# Shaping a minibinder against a DUF302 protein

We begin with a helical minibinder of 94 residues, modelled against a bacterial DUF302 domain-containing protein. The target sequence may represent just one domain of that protein.

Here is the starting design: SARRRLRRALRRVRSRMSPDREIDEGDEEEDEIDYEFMEEMFGGDEEEVDEGDPTAYGKAQRAYRRLRRAAEAGDEEEIDAAVEAFAAALRAAQ

And here is the target: MKLKTLLLAIPFITTVFVAHAENNSMKTVKSEYTAVETVEKIKNAVTEKGMKVFTVIDHQAAAKDTGLTMPFASVVIFGMPAVGTPMMIKAPTLAIDLPLKALVWEDGKGAVFVTLNSADDIGKKHGLSEEVYGKLKGAEKLIPSVVTKK

Predicted starting complex, target first:
Amino acid sequence: MKLKTLLLAIPFITTVFVAHAENNSMKTVKSEYTAVETVEKIKNAVTEKGMKVFTVIDHQAAAKDTGLTMPFASVVIFGMPAVGTPMMIKAPTLAIDLPLKALVWEDGKGAVFVTLNSADDIGKKHGLSEEVYGKLKGAEKLIPSVVTKK
Amino acid sequence: SARRRLRRALRRVRSRMSPDREIDEGDEEEDEIDYEFMEEMFGGDEEEVDEGDPTAYGKAQRAYRRLRRAAEAGDEEEIDAAVEAFAAALRAAQ
């Protein structure tokens, strides 16, 4: 019986410092309006600024068409091609995240919320500078301002 | 001040873009958010303007900067014309 297998492994402790990146990839605000009113306020606000509403995806209606029930959830898809196109030419992968999106949704208690992707997250993910992606930031102030009461 | 004149002019632009919406003339927060949006989207230094850009965006940029110059000068007649031009440029960019 050979009892000698104590390999003195010098622990090469590679301490990988994963910098804890603050991951605020989305922003959510509570709406003071009904879900339907909130969608209309967002559509009106973005068109007032010269942006286009491309479509609204109605997840609740789509679920109902398959015999399923879910709370209200609609995605307002909006933007301005004249602004977004040069950005997508510079960084083609940006096209997965444009046009911009605002999600209007209800929780299980009937409270209404709006969720947007962060412009900083979108821009940095695709390797854009803030000088370029800064034009995406306007919606993050605009949309909360029209769905909250003062 | 020039900034106050510009904020009032932008309120007039909002009214033209949303004729069915009652614009609250005392809503300073809405005015500031609108100003910040327009500066972010269409502003910048006049030296940075590509005067030859024929796109709807280039036209909207020039129309915004025309309005900003008119507000700086306090030229009410030019402000009136520039409000109309900027609202028209925004509609064309949609």

Every structure we discuss is a model, and every effect on binding is predicted from such models rather than measured.

Look first at how the binder sits. R14 and M17 on its first helix, with S18 and R21 in the following loop, gather around target E48. On its second helix, D34 and E36 form salt bridges with target K49 and K141, respectively, while F37 lies against target K49, M51 and G138. Further along, binder M41, F42 and Y57 cover the target stretch from M80 to V83. The binder's L90 and terminal Q94 rest beside target G50.

We compare each trial with the working design, meaning the best design up to that point.

## Target K49 and the patch around M80

The first trial is M38Y, on the binder's second helix, and the calculation favors it. Methionine here rests against target K49. Tyrosine keeps that packing and adds a hydrogen bond to the lysine's backbone, while binder D34 also comes to pack against K49. A few contacts elsewhere lapse, including that of binder L90 with target G50. A plausible reading is that tyrosine suits both sides of this site, offering a ring to the lysine's carbon chain and a hydroxyl to its backbone. We carry M38Y forward.

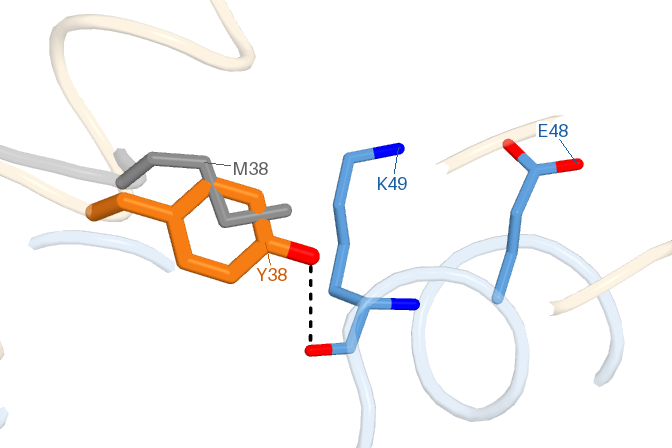
M38Y beside target E48 and K49, with the old side chain in gray, the new one in orange and target residues in blue. These views use one predicted model apiece and draw its polar contacts as dashes; the description keeps to bonds found in a majority of the models.

Next comes A60L, on the third helix, which outperforms the working design in silico. Alanine has no consistent contact with the target, and leucine only grazes target M80 and A82. Around it, binder A56 settles against target A82 and binder L90 returns to target G50, although binder M41 leaves target V83. The larger nonpolar side chain may help by adjusting how its neighbors sit. The working design now contains M38Y/A60L.

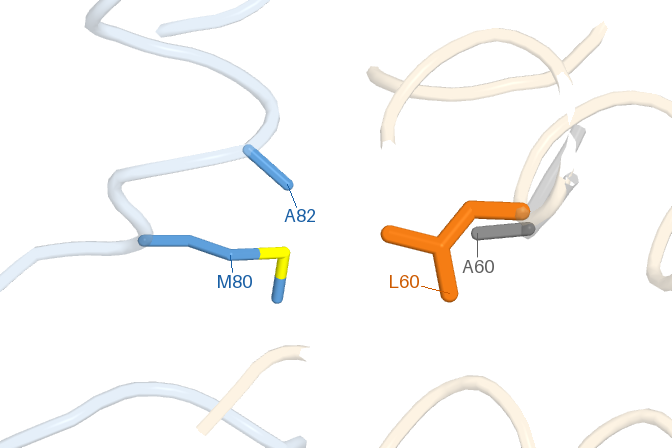
A60L, shown with target M80 and A82.

## Around target E48, K49 and M51

On the first helix, R14M is disfavored by the calculation. Arginine lies against target E48, and methionine reaches both E48 and K49. But the edit removes a positive charge beside an acidic residue, binder S18 loses its hydrogen bond to target E48, and binder I33 parts from target L142. The added packing seems too little to make up for those losses, and R14 stays.

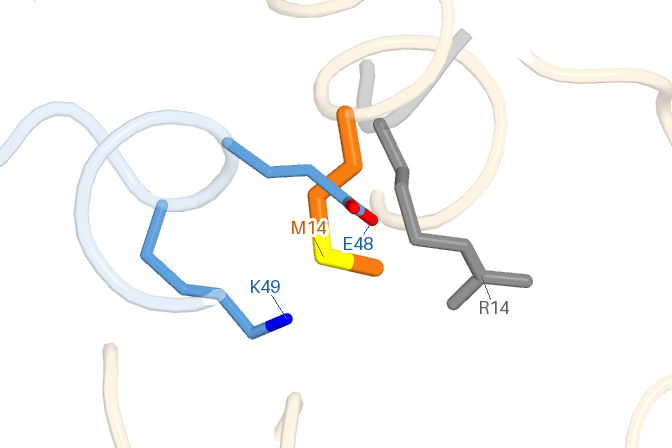
R14M next to target E48 and K49.

D34Y, on the second helix, underperforms by a wide margin in silico. Aspartate packs against target K49 and forms a salt bridge with it. Tyrosine touches target E48 and K49 and hydrogen-bonds to E48, but it has no negative charge to offer the lysine. Binder R14 also loses its packing on target E48. The missing charge pair is a likely cause, perhaps along with crowding by the ring, and new salt bridges elsewhere do not rescue the edit.

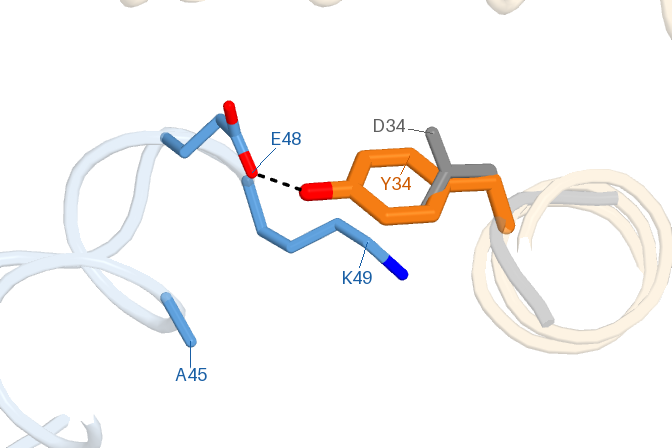
D34Y with target A45, E48 and K49.

One turn along the helix, we come to F37W, and the calculation disfavors it. Phenylalanine sits among target K49, M51, G138 and L142, a largely nonpolar surface if we include the lysine's carbon chain. Tryptophan touches the same residues, but binder M41 loses target M80 and binder Y57 loses target K135. The larger ring, with its polar NH, may fit less comfortably and disturb the packing nearby.

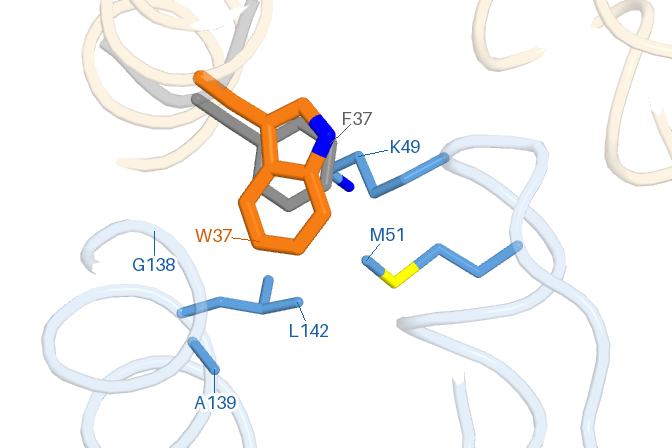
F37W among target K49, M51, G138, A139 and L142.

Back on the first helix, M17H underperforms in silico. Methionine packs against target E48, whereas histidine merely brushes target T47, E48 and G50. Binder L90 also comes away from G50. A flexible nonpolar chain can probably follow this surface more closely than a short polar ring can.

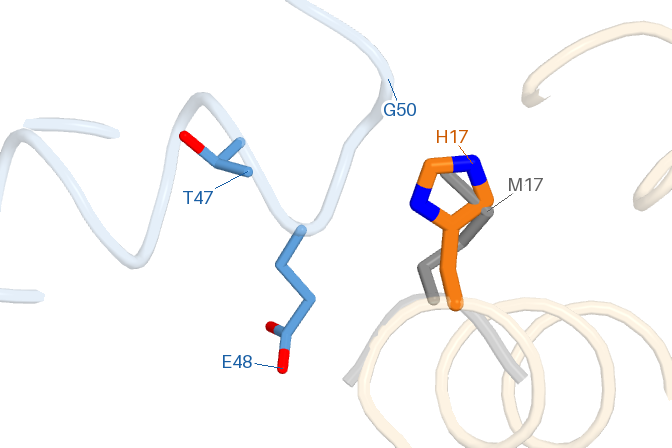
M17H alongside target T47, E48 and G50.

The calculation also disfavors S18G, in the adjoining loop. Serine both packs against target E48 and hydrogen-bonds to it, and glycine is left with only a glancing contact. Losing the hydroxyl is the simplest explanation, though glycine may also loosen the loop. Elsewhere, the binder's own E48 no longer sits near the like charge of target E131, but any relief is evidently too small.

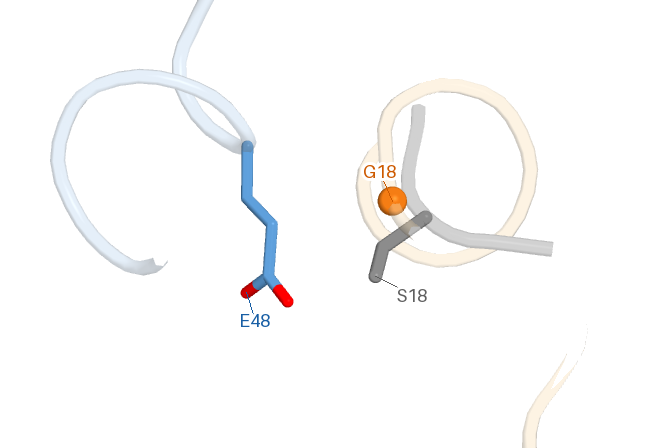
S18G beside target E48.

## The second helix and the C-terminal region

With M41K, on the second helix, the design performs about the same in silico. Methionine rests on target M80. Lysine instead lies along target V83 and K135 and hydrogen-bonds to the backbone of K135, while binder F37 picks up the contact with target M80. This looks like an even trade, with lysine's long, flexible chain supplying some of the packing that methionine offers. The working design keeps M41.

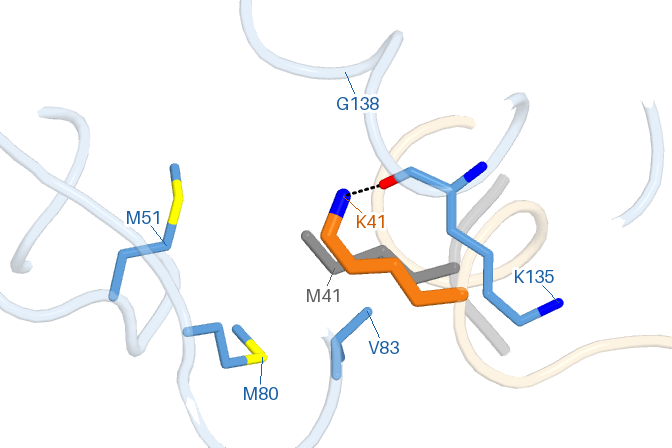
M41K with target M51, M80, V83, K135 and G138.

I79L, on the fourth helix, is neither favored nor disfavored by the calculation. Neither side chain makes lasting contact with the target. Exchanging similar nonpolar residues away from the interface would be expected to matter little, and the edit is not adopted.

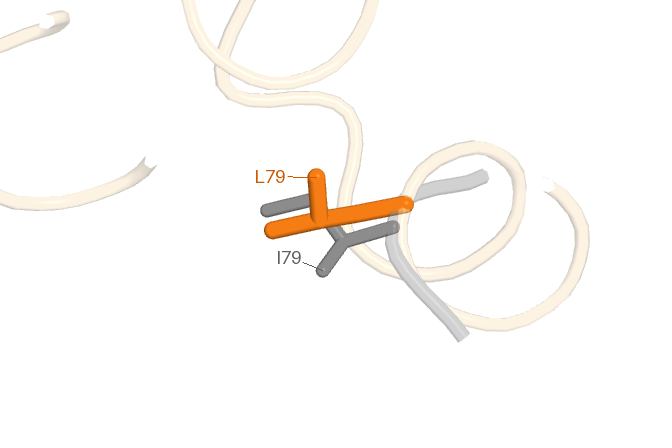
I79L, with no target residue near enough to be drawn.

Returning to the second helix, we find that F37Y underperforms the working design in silico. Tyrosine preserves phenylalanine's contacts with target K49, M51 and G138 but loses L142. Binder E40 and M41 gain packing on target G134 and V83, respectively, without offsetting the cost. The only chemical addition is a hydroxyl, which suggests that a polar group on the ring is poorly accommodated here.

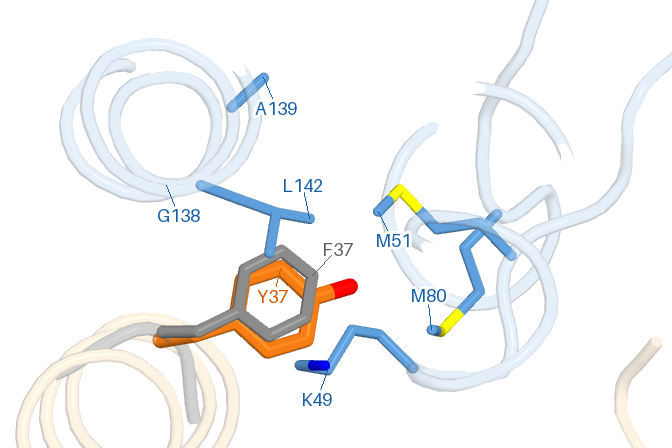
F37Y among target K49, M51, M80, G138, A139 and L142.

At the binder's C terminus, Q94Y is disfavored by the calculation. Glutamine rests on target G50 and hydrogen-bonds to the backbone of target T47 and M51. Tyrosine exchanges those interactions for packing on target M51 and K52, and binder L90 loses touch with target G50. This exposed backbone appears better served by glutamine, whose amide can both donate and accept hydrogen bonds.

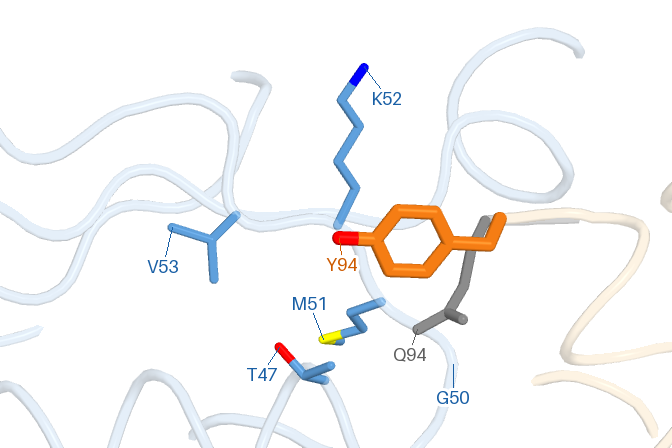
Q94Y near target T47, G50, M51, K52 and V53.

## The target helices bearing V83 and G138

Y57L, on the third helix, comes out roughly level with the working design in silico. Tyrosine lies against target V83 and K135, while leucine meets target P86 instead. Meanwhile binder M41 gains a backbone hydrogen bond to target K135, and binder F42 gains packing on target M80. The patch seems able to support more than one arrangement. We keep Y57.

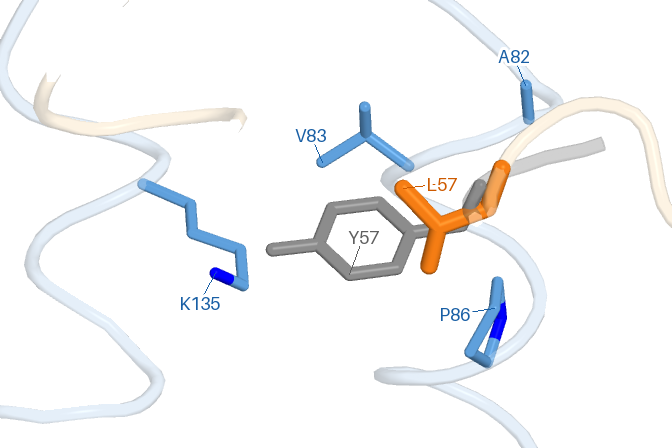
Y57L with target A82, V83, P86 and K135.

Now take F37M, for which the calculation shows no clear preference. Methionine retains target K49 and G138 but gives up phenylalanine's contacts with M51 and L142. Among other shifts, binder E30 gains a salt bridge to target K49, which may compensate. Notice that losing target L142 is tolerated here, so that loss alone is unlikely to explain the tyrosine result. Nonpolar character and modest bulk may matter more than having a ring. F37 remains in the working design.

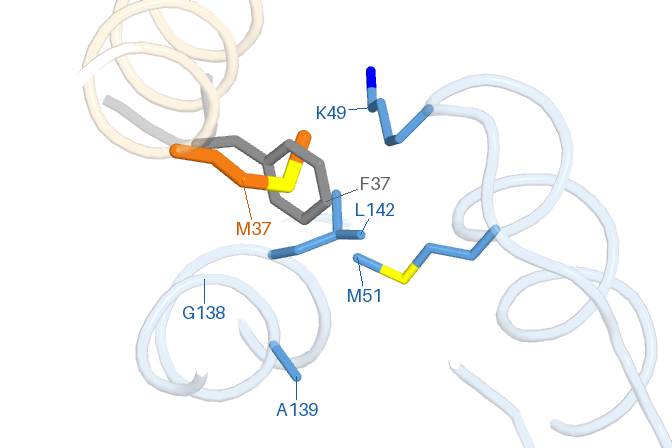
F37M among target K49, M51, G138, A139 and L142.

Its neighbor gives us E36L, which makes little difference in silico. Glutamate packs against target K141 and forms a salt bridge with it, and leucine keeps only the packing. This charge pair therefore seems dispensable, perhaps because water competes for it or because leucine suits the lysine's carbon chain about as well. The edit is not carried forward.

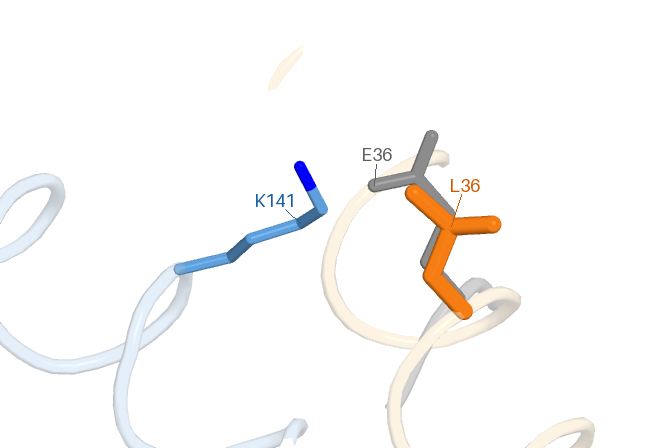
E36L beside target K141.

On the third helix, A56S leaves the calculated outcome essentially unchanged. Alanine and serine both sit against target A82, and the added hydroxyl finds no hydrogen bond to the target. Either small side chain appears to fit, and alanine stays.

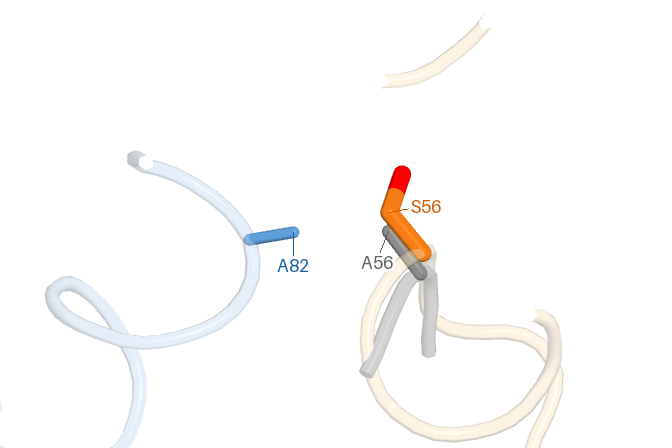
A56S beside target A82.

F37H is strongly disfavored by the calculation. Histidine holds on to target K49 and M51 but loses G138 and L142, so it no longer spans the two sides of the site. Unlike tryptophan, tyrosine and methionine, it fails to keep target G138. Its smaller, much more polar ring is probably a poor match for this surface, in keeping with the other substitutions at this position.

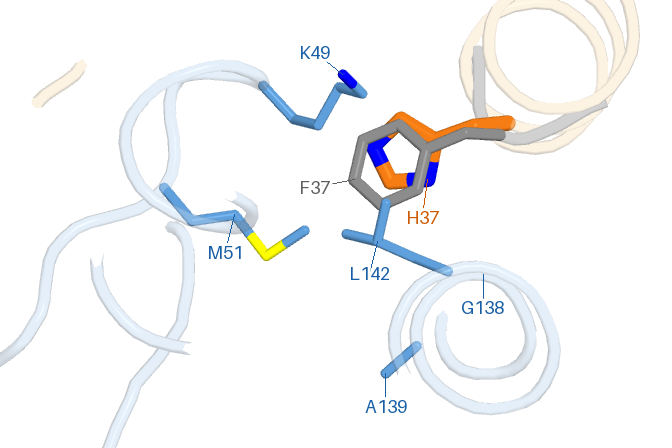
F37H among target K49, M51, G138, A139 and L142.

## The flanks at target E48 and M80

R14Q, on the first helix, underperforms in silico. Glutamine gives up arginine's contact with target E48 and turns to target K49, where it packs and forms a hydrogen bond. Both methionine and glutamine thus find new contacts from this position, and both fare worse. What they share is the lack of arginine's charge and reach, which suggests that a long, positive side chain is useful beside target E48.

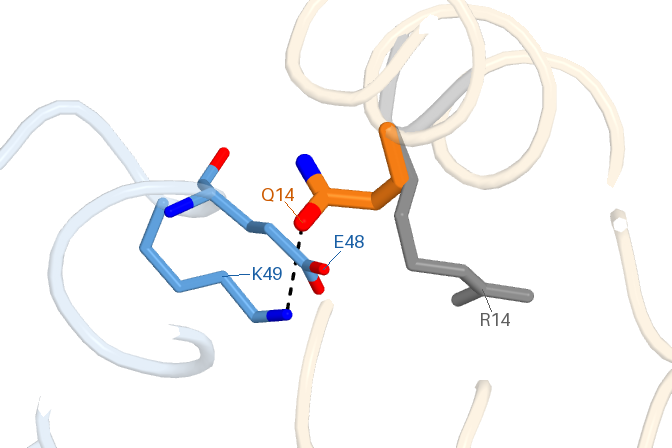
R14Q next to target E48 and K49.

On the second helix, the calculation disfavors M41F. Phenylalanine keeps methionine's contact with target M80 and adds V83 and K135, so the contacts alone do not explain the result. Since flexible lysine is tolerated here, one possibility is that a broad, rigid ring fits this space less well.

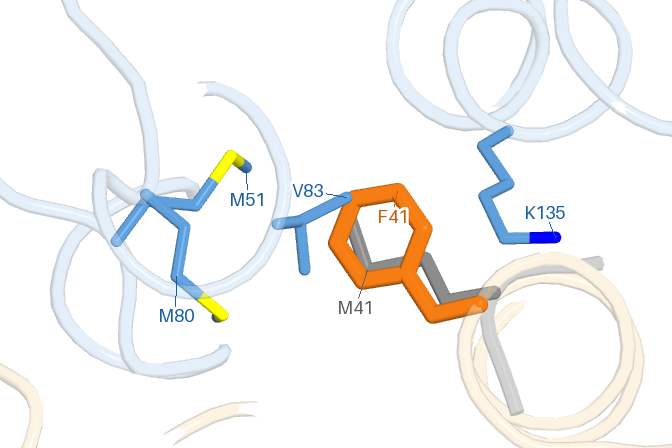
M41F with target M51, M80, V83 and K135.

## The interface as a whole

The best design overall is M38Y/A60L. It far outperforms the starting design in silico, and its interface is predicted with confidence.

Here is its sequence: SARRRLRRALRRVRSRMSPDREIDEGDEEEDEIDYEFYEEMFGGDEEEVDEGDPTAYGKLQRAYRRLRRAAEAGDEEEIDAAVEAFAAALRAAQ

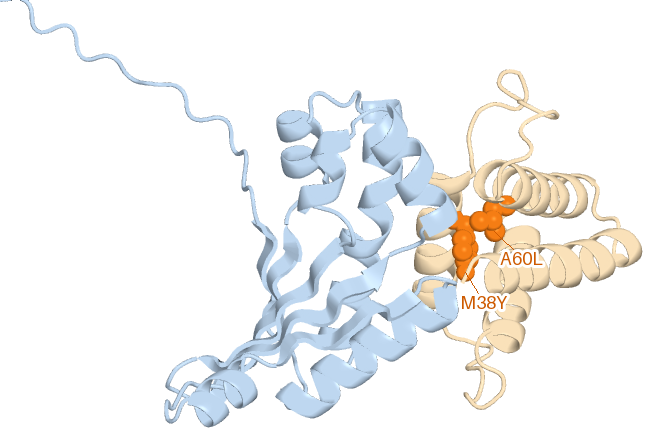
The whole final complex, with the target in pale blue, the binder in pale orange and the side chains changed by M38Y/A60L as orange spheres.

So what does this target want from a binder? The predictions favor close chemical matching around target E48 and K49. For E48, that means a positive side chain at binder position 14, flexible nonpolar packing at 17 and a small hydrogen-bond donor at 18. For K49, it means an acidic partner at binder position 34 and a tyrosine at 38 that both packs and reaches the backbone.

Between target M51 and G138, the predictions favor phenylalanine or methionine at binder position 37. They also favor leucine over alanine at 60, near target M80 and A82, a flexible chain at 41, and glutamine at 94 to meet the target backbone. Binder positions 36, 56, 57 and 79 tolerate the substitutions tried.

The changes to avoid, by these predictions, are polar or oversized rings at 37, neutral replacements at 14, glycine at 18, and the rings tried at 17, 34, 41 and 94. Touching more of this target does not by itself improve a modelled design, so choose each side chain for the charge, polarity and shape of the surface it meets.